The surface covered by the binder is a mostly helical patch on a putative quinol monooxygenase from Xanthobacter. Small and nonpolar residues fill its middle, and charged side chains lie at its edges. The binder is a helical minibinder of 81 residues. All structures and binding effects described here are computed estimates, which experiments have yet to confirm.

Target sequence: MSAAPLTVIAIITAKEGQEAALRALQEKLVVETRAEDGCLRYELNQSLDDGRILIFVEIWETEEKWRAHIDGGALANFAAAGGRELIAERVIHRMALVA

Starting binder sequence: SPDTPAERAQRRALRDRVLRLREKYRDNRRAIEQLDALLYRVDNSPASELNEIEDAIFLTLAEIMARLRRRAAGGDGEDDQ

A model of the two together, with the target as the first chain:
Amino acid sequence: MSAAPLTVIAIITAKEGQEAALRALQEKLVVETRAEDGCLRYELNQSLDDGRILIFVEIWETEEKWRAHIDGGALANFAAAGGRELIAERVIHRMALVA
Amino acid sequence: SPDTPAERAQRRALRDRVLRLREKYRDNRRAIEQLDALLYRVDNSPASELNEIEDAIFLTLAEIMARLRRRAAGGDGEDDQ
């Protein structure tokens, strides 16, 4: 029996004034991540109320595939481009589907 | 001061990640040296540094991957063992 897909919600707050730069790098991250094995959904959303808040909604076939993404080339490229330095706060939630 | 439960969980997760990377790159001497240095930091740094260590893990991985890409493209071989 395979486990249910893993949902991940990543809540990212950009440093003030860095919203556009962070979003541009995150858009490249989305393109690269969607090509990764086990990625079923990877969507970037920007808050209409506070443009510094950028939220990823992700679905992965398994937690193992999500861990491979963490160690994969897409996030490595994002880090090398300076993306992590544009982030003020990051909260990652691994989610179990309830309903 | 001892780690809180949340800090212990964060430290364990970072440690597990570095160990996974160490196994993945086990045949790459320079990568192993870099990953062993990160493992030492995870095990011996105060919890206040764990976020910075996570950033360093991502950057180190990016460096390893960049070196491997240069080796595959015929780059300088001195640094790619």

The binder's first helix meets target Arg67, Ile70 and Asp71, while its third runs across Gly72, Gly73, Leu75, Ala76 and Ala79 toward Arg84 and Arg90. Each mutant is made from, and compared with, the best design so far, called the parent. Substitutions always refer to the binder.

The first mutant combines R17Q and M65R. Arg17, in the first helix, lies against target Ile70, hydrogen-bonds to its backbone and forms a salt bridge with Asp71; Met65, in the third, covers Gly72 and Gly73. The mutant ranks far lower, with no reliable binding mode. This pair alone cannot show which substitution is responsible.

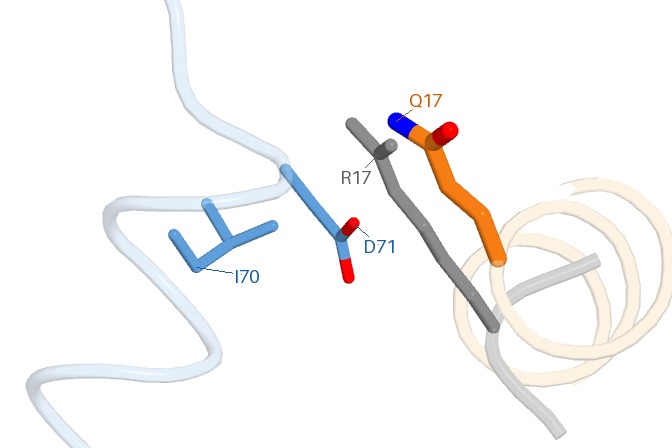
R17Q beside target Ile70 and Asp71, with the old side chain in gray, the new in orange and target residues in blue. Throughout, dashed lines are the polar contacts of just the one model drawn; the description keeps to bonds found in a majority of the models.

E33R reverses a charge in the second helix, where Glu33 has no lasting contact with the target. The ranking is essentially unchanged. Arg33 also stays clear, which probably makes the charge here unimportant, and the parent is retained.

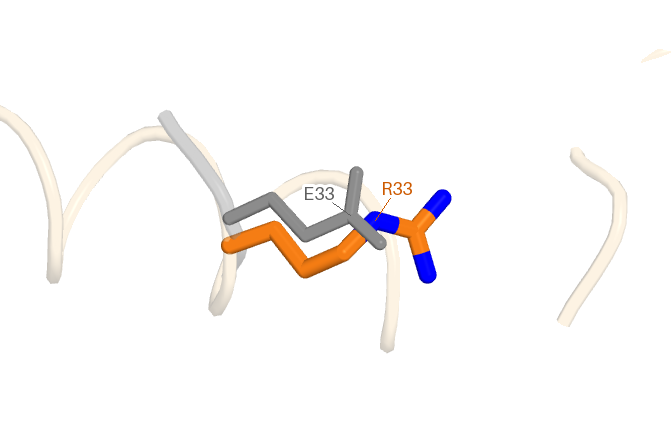
E33R, with no target residue near enough to draw.

R17P is paired with R69K, replacing the arginine at target Ile70 and Asp71 and a third-helix arginine that only grazes Asn77. This design ranks far lower and cannot be placed with confidence. Proline lacks a backbone hydrogen-bond donor and may distort the first helix, although its effect is not separated from that of Lys69.

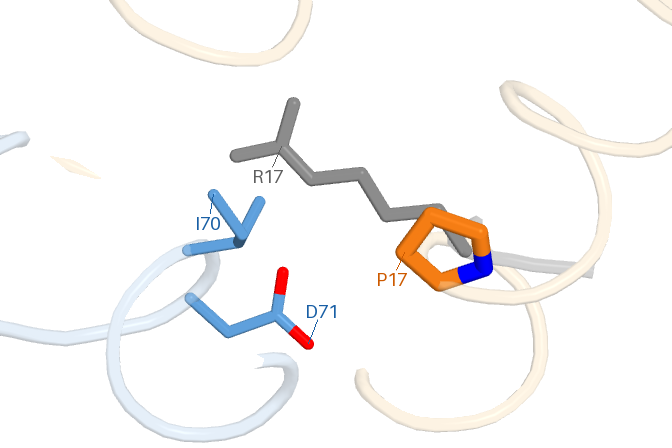
R17P laid onto the parent's pose, near target Ile70 and Asp71.

D55Q and F58E both alter the third helix. Asp55 forms a salt bridge with target Arg84, and Phe58 nestles among Ile70, Leu75, Ala79 and Arg84. A far lower rank follows, without a dependable model of the complex. Losing a charge pair and putting a carboxylate in a largely nonpolar site could each contribute.

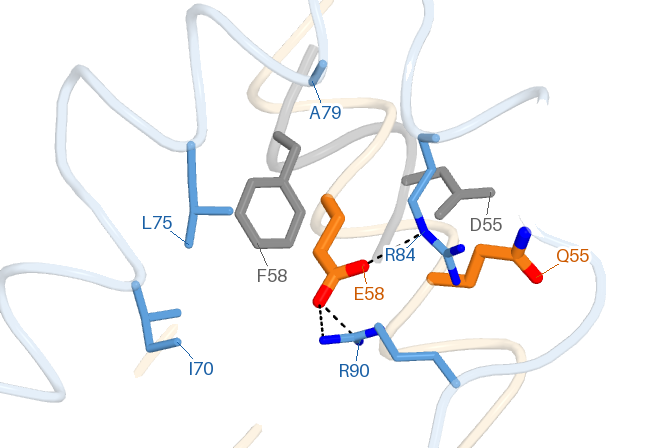
F58E and D55Q with target Ile70, Leu75, Ala79, Arg84 and Arg90.

R17Y with F58H changes both residues that touch target Ile70, one from each contacting helix. The combination ranks far below the parent, and its position is uncertain. Tyrosine cannot form the salt bridge to Asp71 and histidine offers less nonpolar surface than phenylalanine, but their effects are confounded.

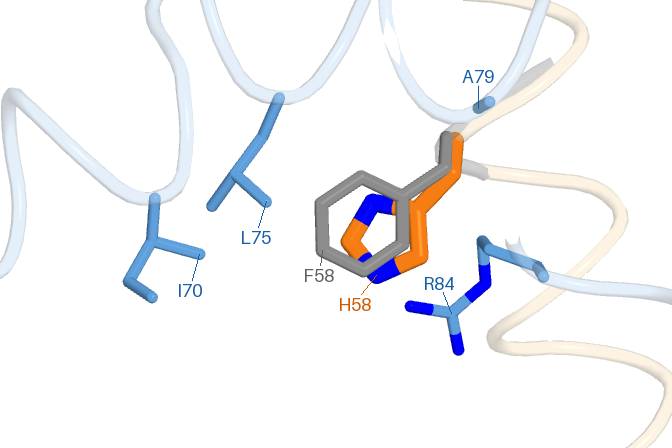
F58H laid onto the parent's pose, among target Ile70, Leu75, Ala79 and Arg84.

D55W and R69T replace a salt-bridge partner of target Arg84 and the arginine that brushes Asn77. The mutant ranks far lower, with no convincing pose. Since Arg69 makes so little contact, the bulky, uncharged Trp55 is the likelier cause.

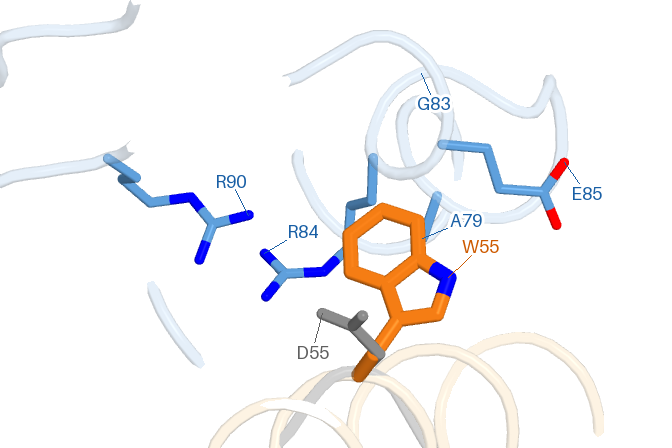
D55W laid onto the parent's pose, near target Ala79, Gly83, Arg84, Glu85 and Arg90.

D76E lengthens an acidic side chain in the binder's C-terminal tail, which has no steady partner on the target. It ranks level with the parent and is not adopted. Glu76 likewise finds no partner, as might be expected of a conservative change outside the interface.

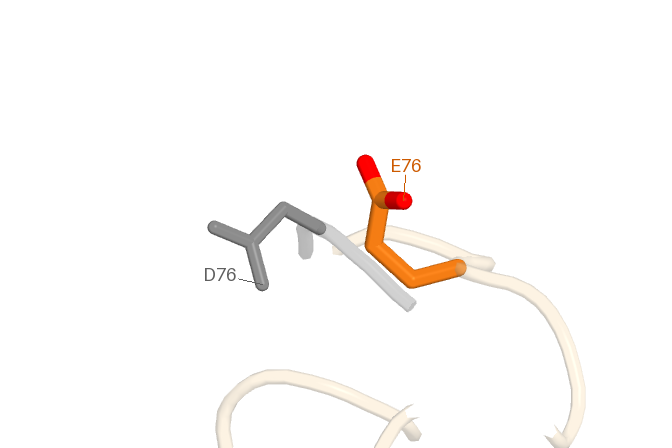
D76E, with the old binder laid onto the new pose and no target residue close enough to draw.

E54H changes the third-helix glutamate that forms salt bridges with target Arg84 and Arg90. The result ranks lower. His54 makes only glancing contact with these arginines, presumably because a mostly neutral ring cannot attract them as a carboxylate does.

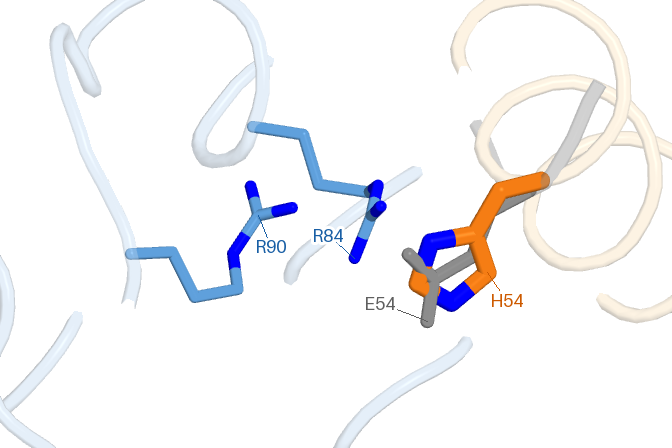
E54H facing target Arg84 and Arg90.

K24A shortens a first-helix lysine that has no persistent contact with the target. The mutant ranks far lower, and no trustworthy pose emerges. The contacts do not explain this result.

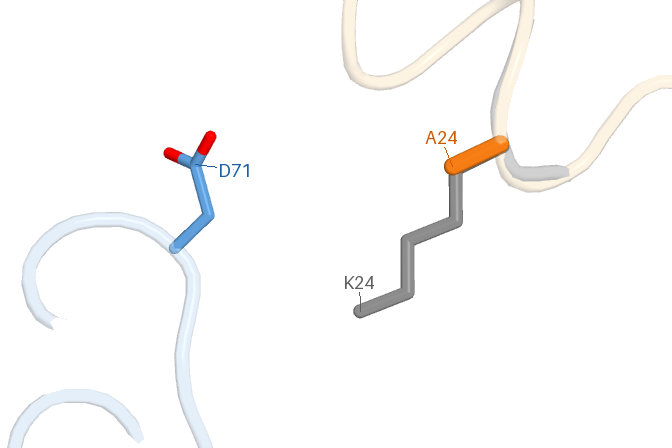
K24A laid onto the parent's pose, near target Asp71.

F58L and L61W redistribute bulk along the third helix, where Phe58 occupies the site around target Ile70 and Leu75 and Leu61 rests against Asp71. Together they rank far lower, leaving the binding mode unresolved. Leucine may underfill the site, tryptophan may crowd the neighboring surface, or both.

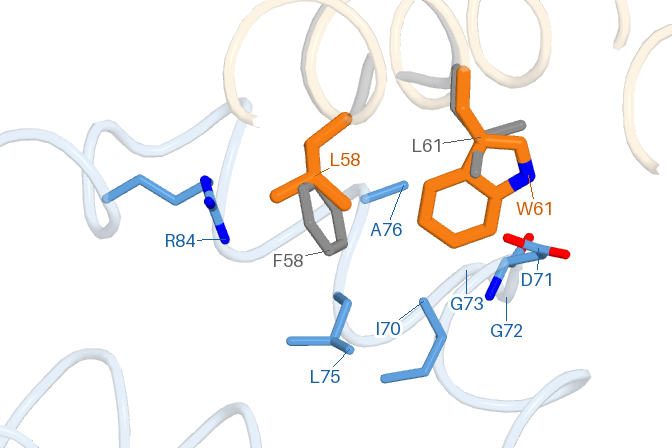
F58L and L61W laid onto the parent's pose, with target Ile70, Asp71, Gly72, Gly73, Leu75, Ala76 and Arg84.

R17L and E54Y replace charged residues that pair, respectively, with target Asp71 and with Arg84 and Arg90. Their mutant ranks far lower and has no reliable placement. The earlier histidine result makes the loss of Glu54 a plausible contributor, while the effect of Leu17 remains unknown.

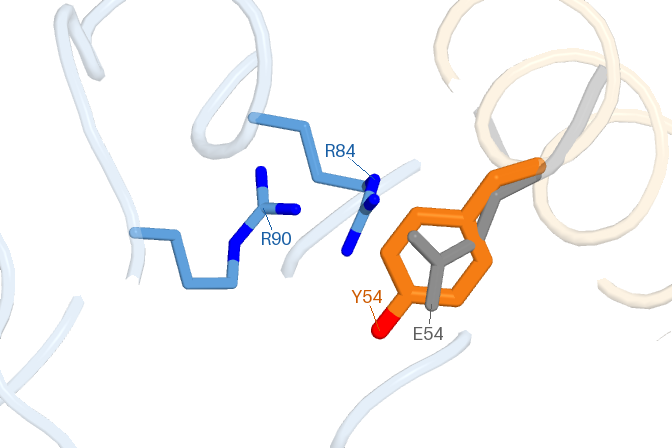
E54Y laid onto the parent's pose, beside target Arg84 and Arg90.

F58H now appears alone, replacing the ring that contacts target Ile70, Leu75, Ala79 and Arg84. It ranks far lower, with no confidently modelled complex. This substitution could therefore account for the R17Y/F58H outcome by itself, and it suggests that a smaller, more polar ring suits the site poorly.

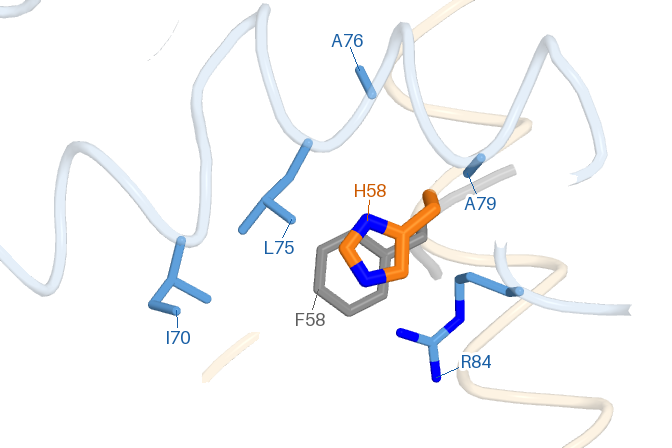
F58H with target Ile70, Leu75, Ala76, Ala79 and Arg84.

S1P and R17Q alter the binder's N-terminal serine, which has no regular target contact, and the arginine that engages Ile70 and Asp71. This mutant ranks higher and becomes the parent. Gln17 gives up the salt bridge but still touches Ile70 and hydrogen-bonds to its backbone, so a neutral donor appears sufficient. Binder Leu61 gains contact with target Ala76, and binder Met65 loses Gly72. Pro1 stays off the target, which makes Gln17 the likelier source of the gain, though neither substitution is tested alone.

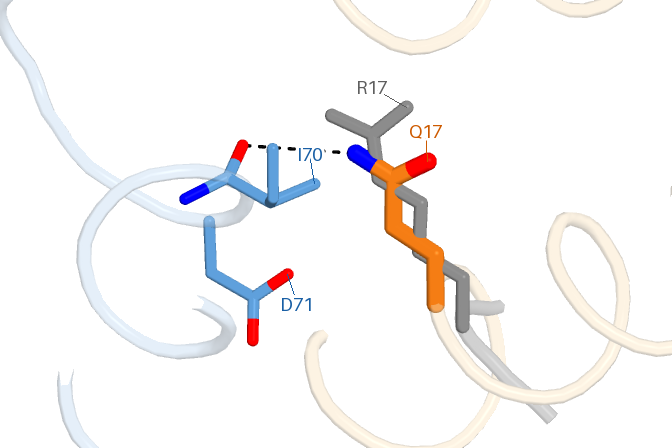
R17Q next to target Ile70 and Asp71.

In this new parent, M65R replaces a methionine that lies over target Gly73. The rank is far lower, and the pose becomes uncertain. Glycine exposes a flat stretch of backbone that probably accommodates a flexible nonpolar chain better than a charged group needing solvation. Since this parent already carries Gln17, the result points to Arg65 as the liability in the first mutant.

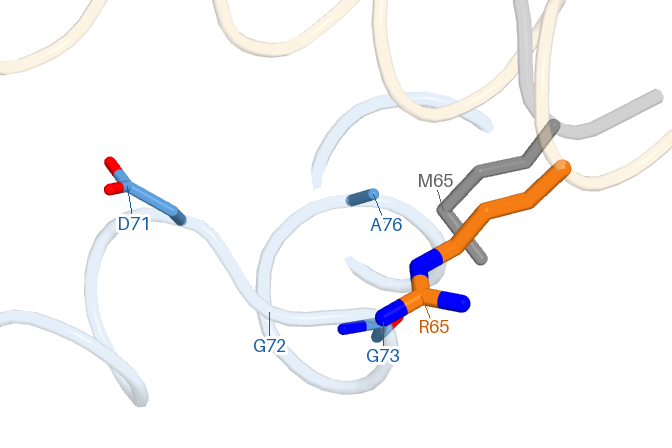
M65R with target Asp71, Gly72, Gly73 and Ala76.

E54Q swaps a carboxylate for an amide where Glu54 lies along target Arg84 and pairs with both Arg84 and Arg90. The mutant ranks far below its parent, without a credible pose. Glutamine has nearly the same shape, so the negative charge is probably what matters, in keeping with the histidine and tyrosine mutants.

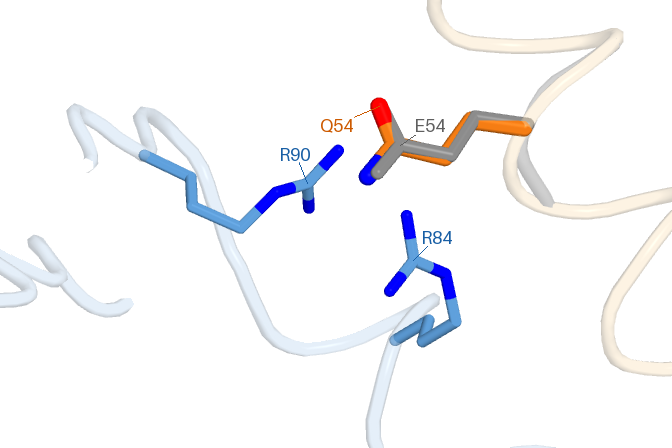
E54Q laid onto the parent's pose, facing target Arg84 and Arg90.

D55N makes the equivalent change at Asp55, which touches target Arg84 and forms a salt bridge with it. This design also ranks far lower. Asn55 remains against Arg84 and hydrogen-bonds to target Glu85, but the salt bridge is gone. The new bond apparently cannot replace the charge, which the glutamine and tryptophan tried here also lack.

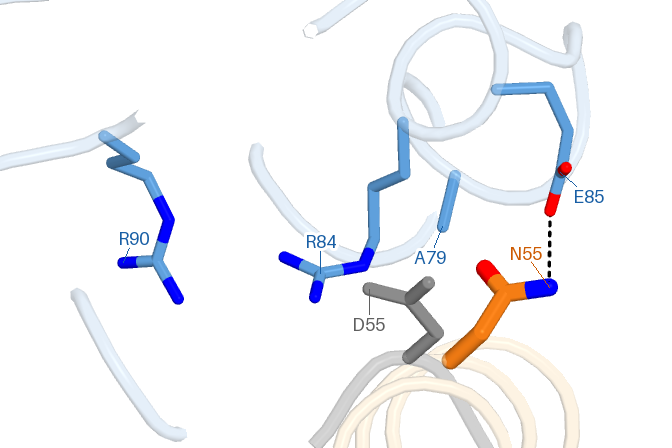
D55N with target Ala79, Arg84, Glu85 and Arg90.

F58Y adds a hydroxyl to the ring that, in the current parent, contacts target Ile70, Leu75 and Arg84. The mutant ranks higher and is carried forward. Tyr58 keeps those contacts, reaches Ala76 and Ala79, and hydrogen-bonds to the Ile70 backbone. Meanwhile, binder Gln17 loses its close fit against Ile70 but keeps its hydrogen bond, and binder Leu61 leaves Asp71. Unlike histidine, leucine or glutamate, tyrosine preserves the full benzene ring, and the likely advantage comes from adding a polar anchor to it.

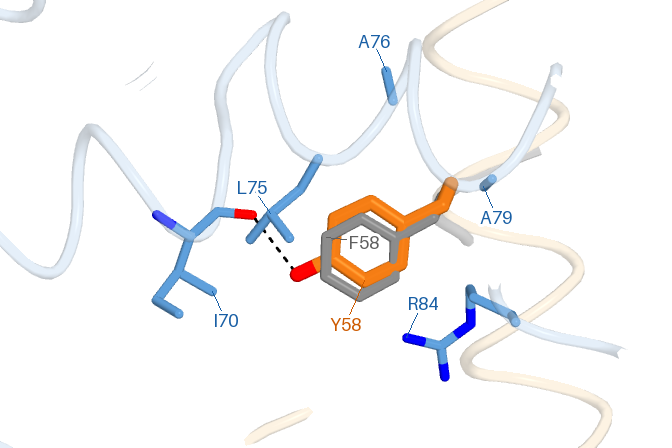
F58Y among target Ile70, Leu75, Ala76, Ala79 and Arg84.

The best design overall thus carries S1P, R17Q and F58Y. It ranks far higher than the starting binder, and its interface is predicted with confidence.

Final binder sequence: PPDTPAERAQRRALRDQVLRLREKYRDNRRAIEQLDALLYRVDNSPASELNEIEDAIYLTLAEIMARLRRRAAGGDGEDDQ

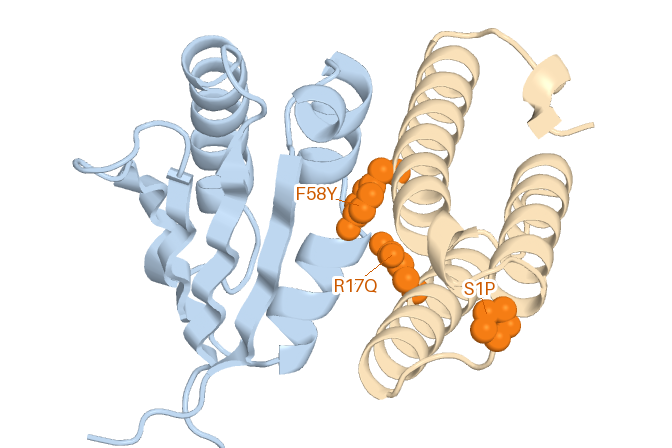
The final complex, with the target in pale blue, the binder in pale orange and side chains that differ from the start as orange spheres.

For this target, the predictions favor a large aromatic side chain at binder position 58, preferably tyrosine, to fill the site around Ile70 and Leu75 and reach the Ile70 backbone. A hydrogen-bond donor at position 17 addresses the same backbone and need not be charged. Acidic residues are favored at positions 54 and 55, opposite target Arg84 and Arg90, where even closely matched amides are far poorer.

The modelled interface is completed by binder Leu59, Leu61, Ala62 and Met65, which cover the target's glycines and alanines, and by Arg20 and Leu21 at target Asp71, although most of these are never varied alone. The predictions argue against neutralizing either acid, placing histidine at 58 or arginine at 65, and trimming Lys24 to alanine, despite its lack of a steady contact.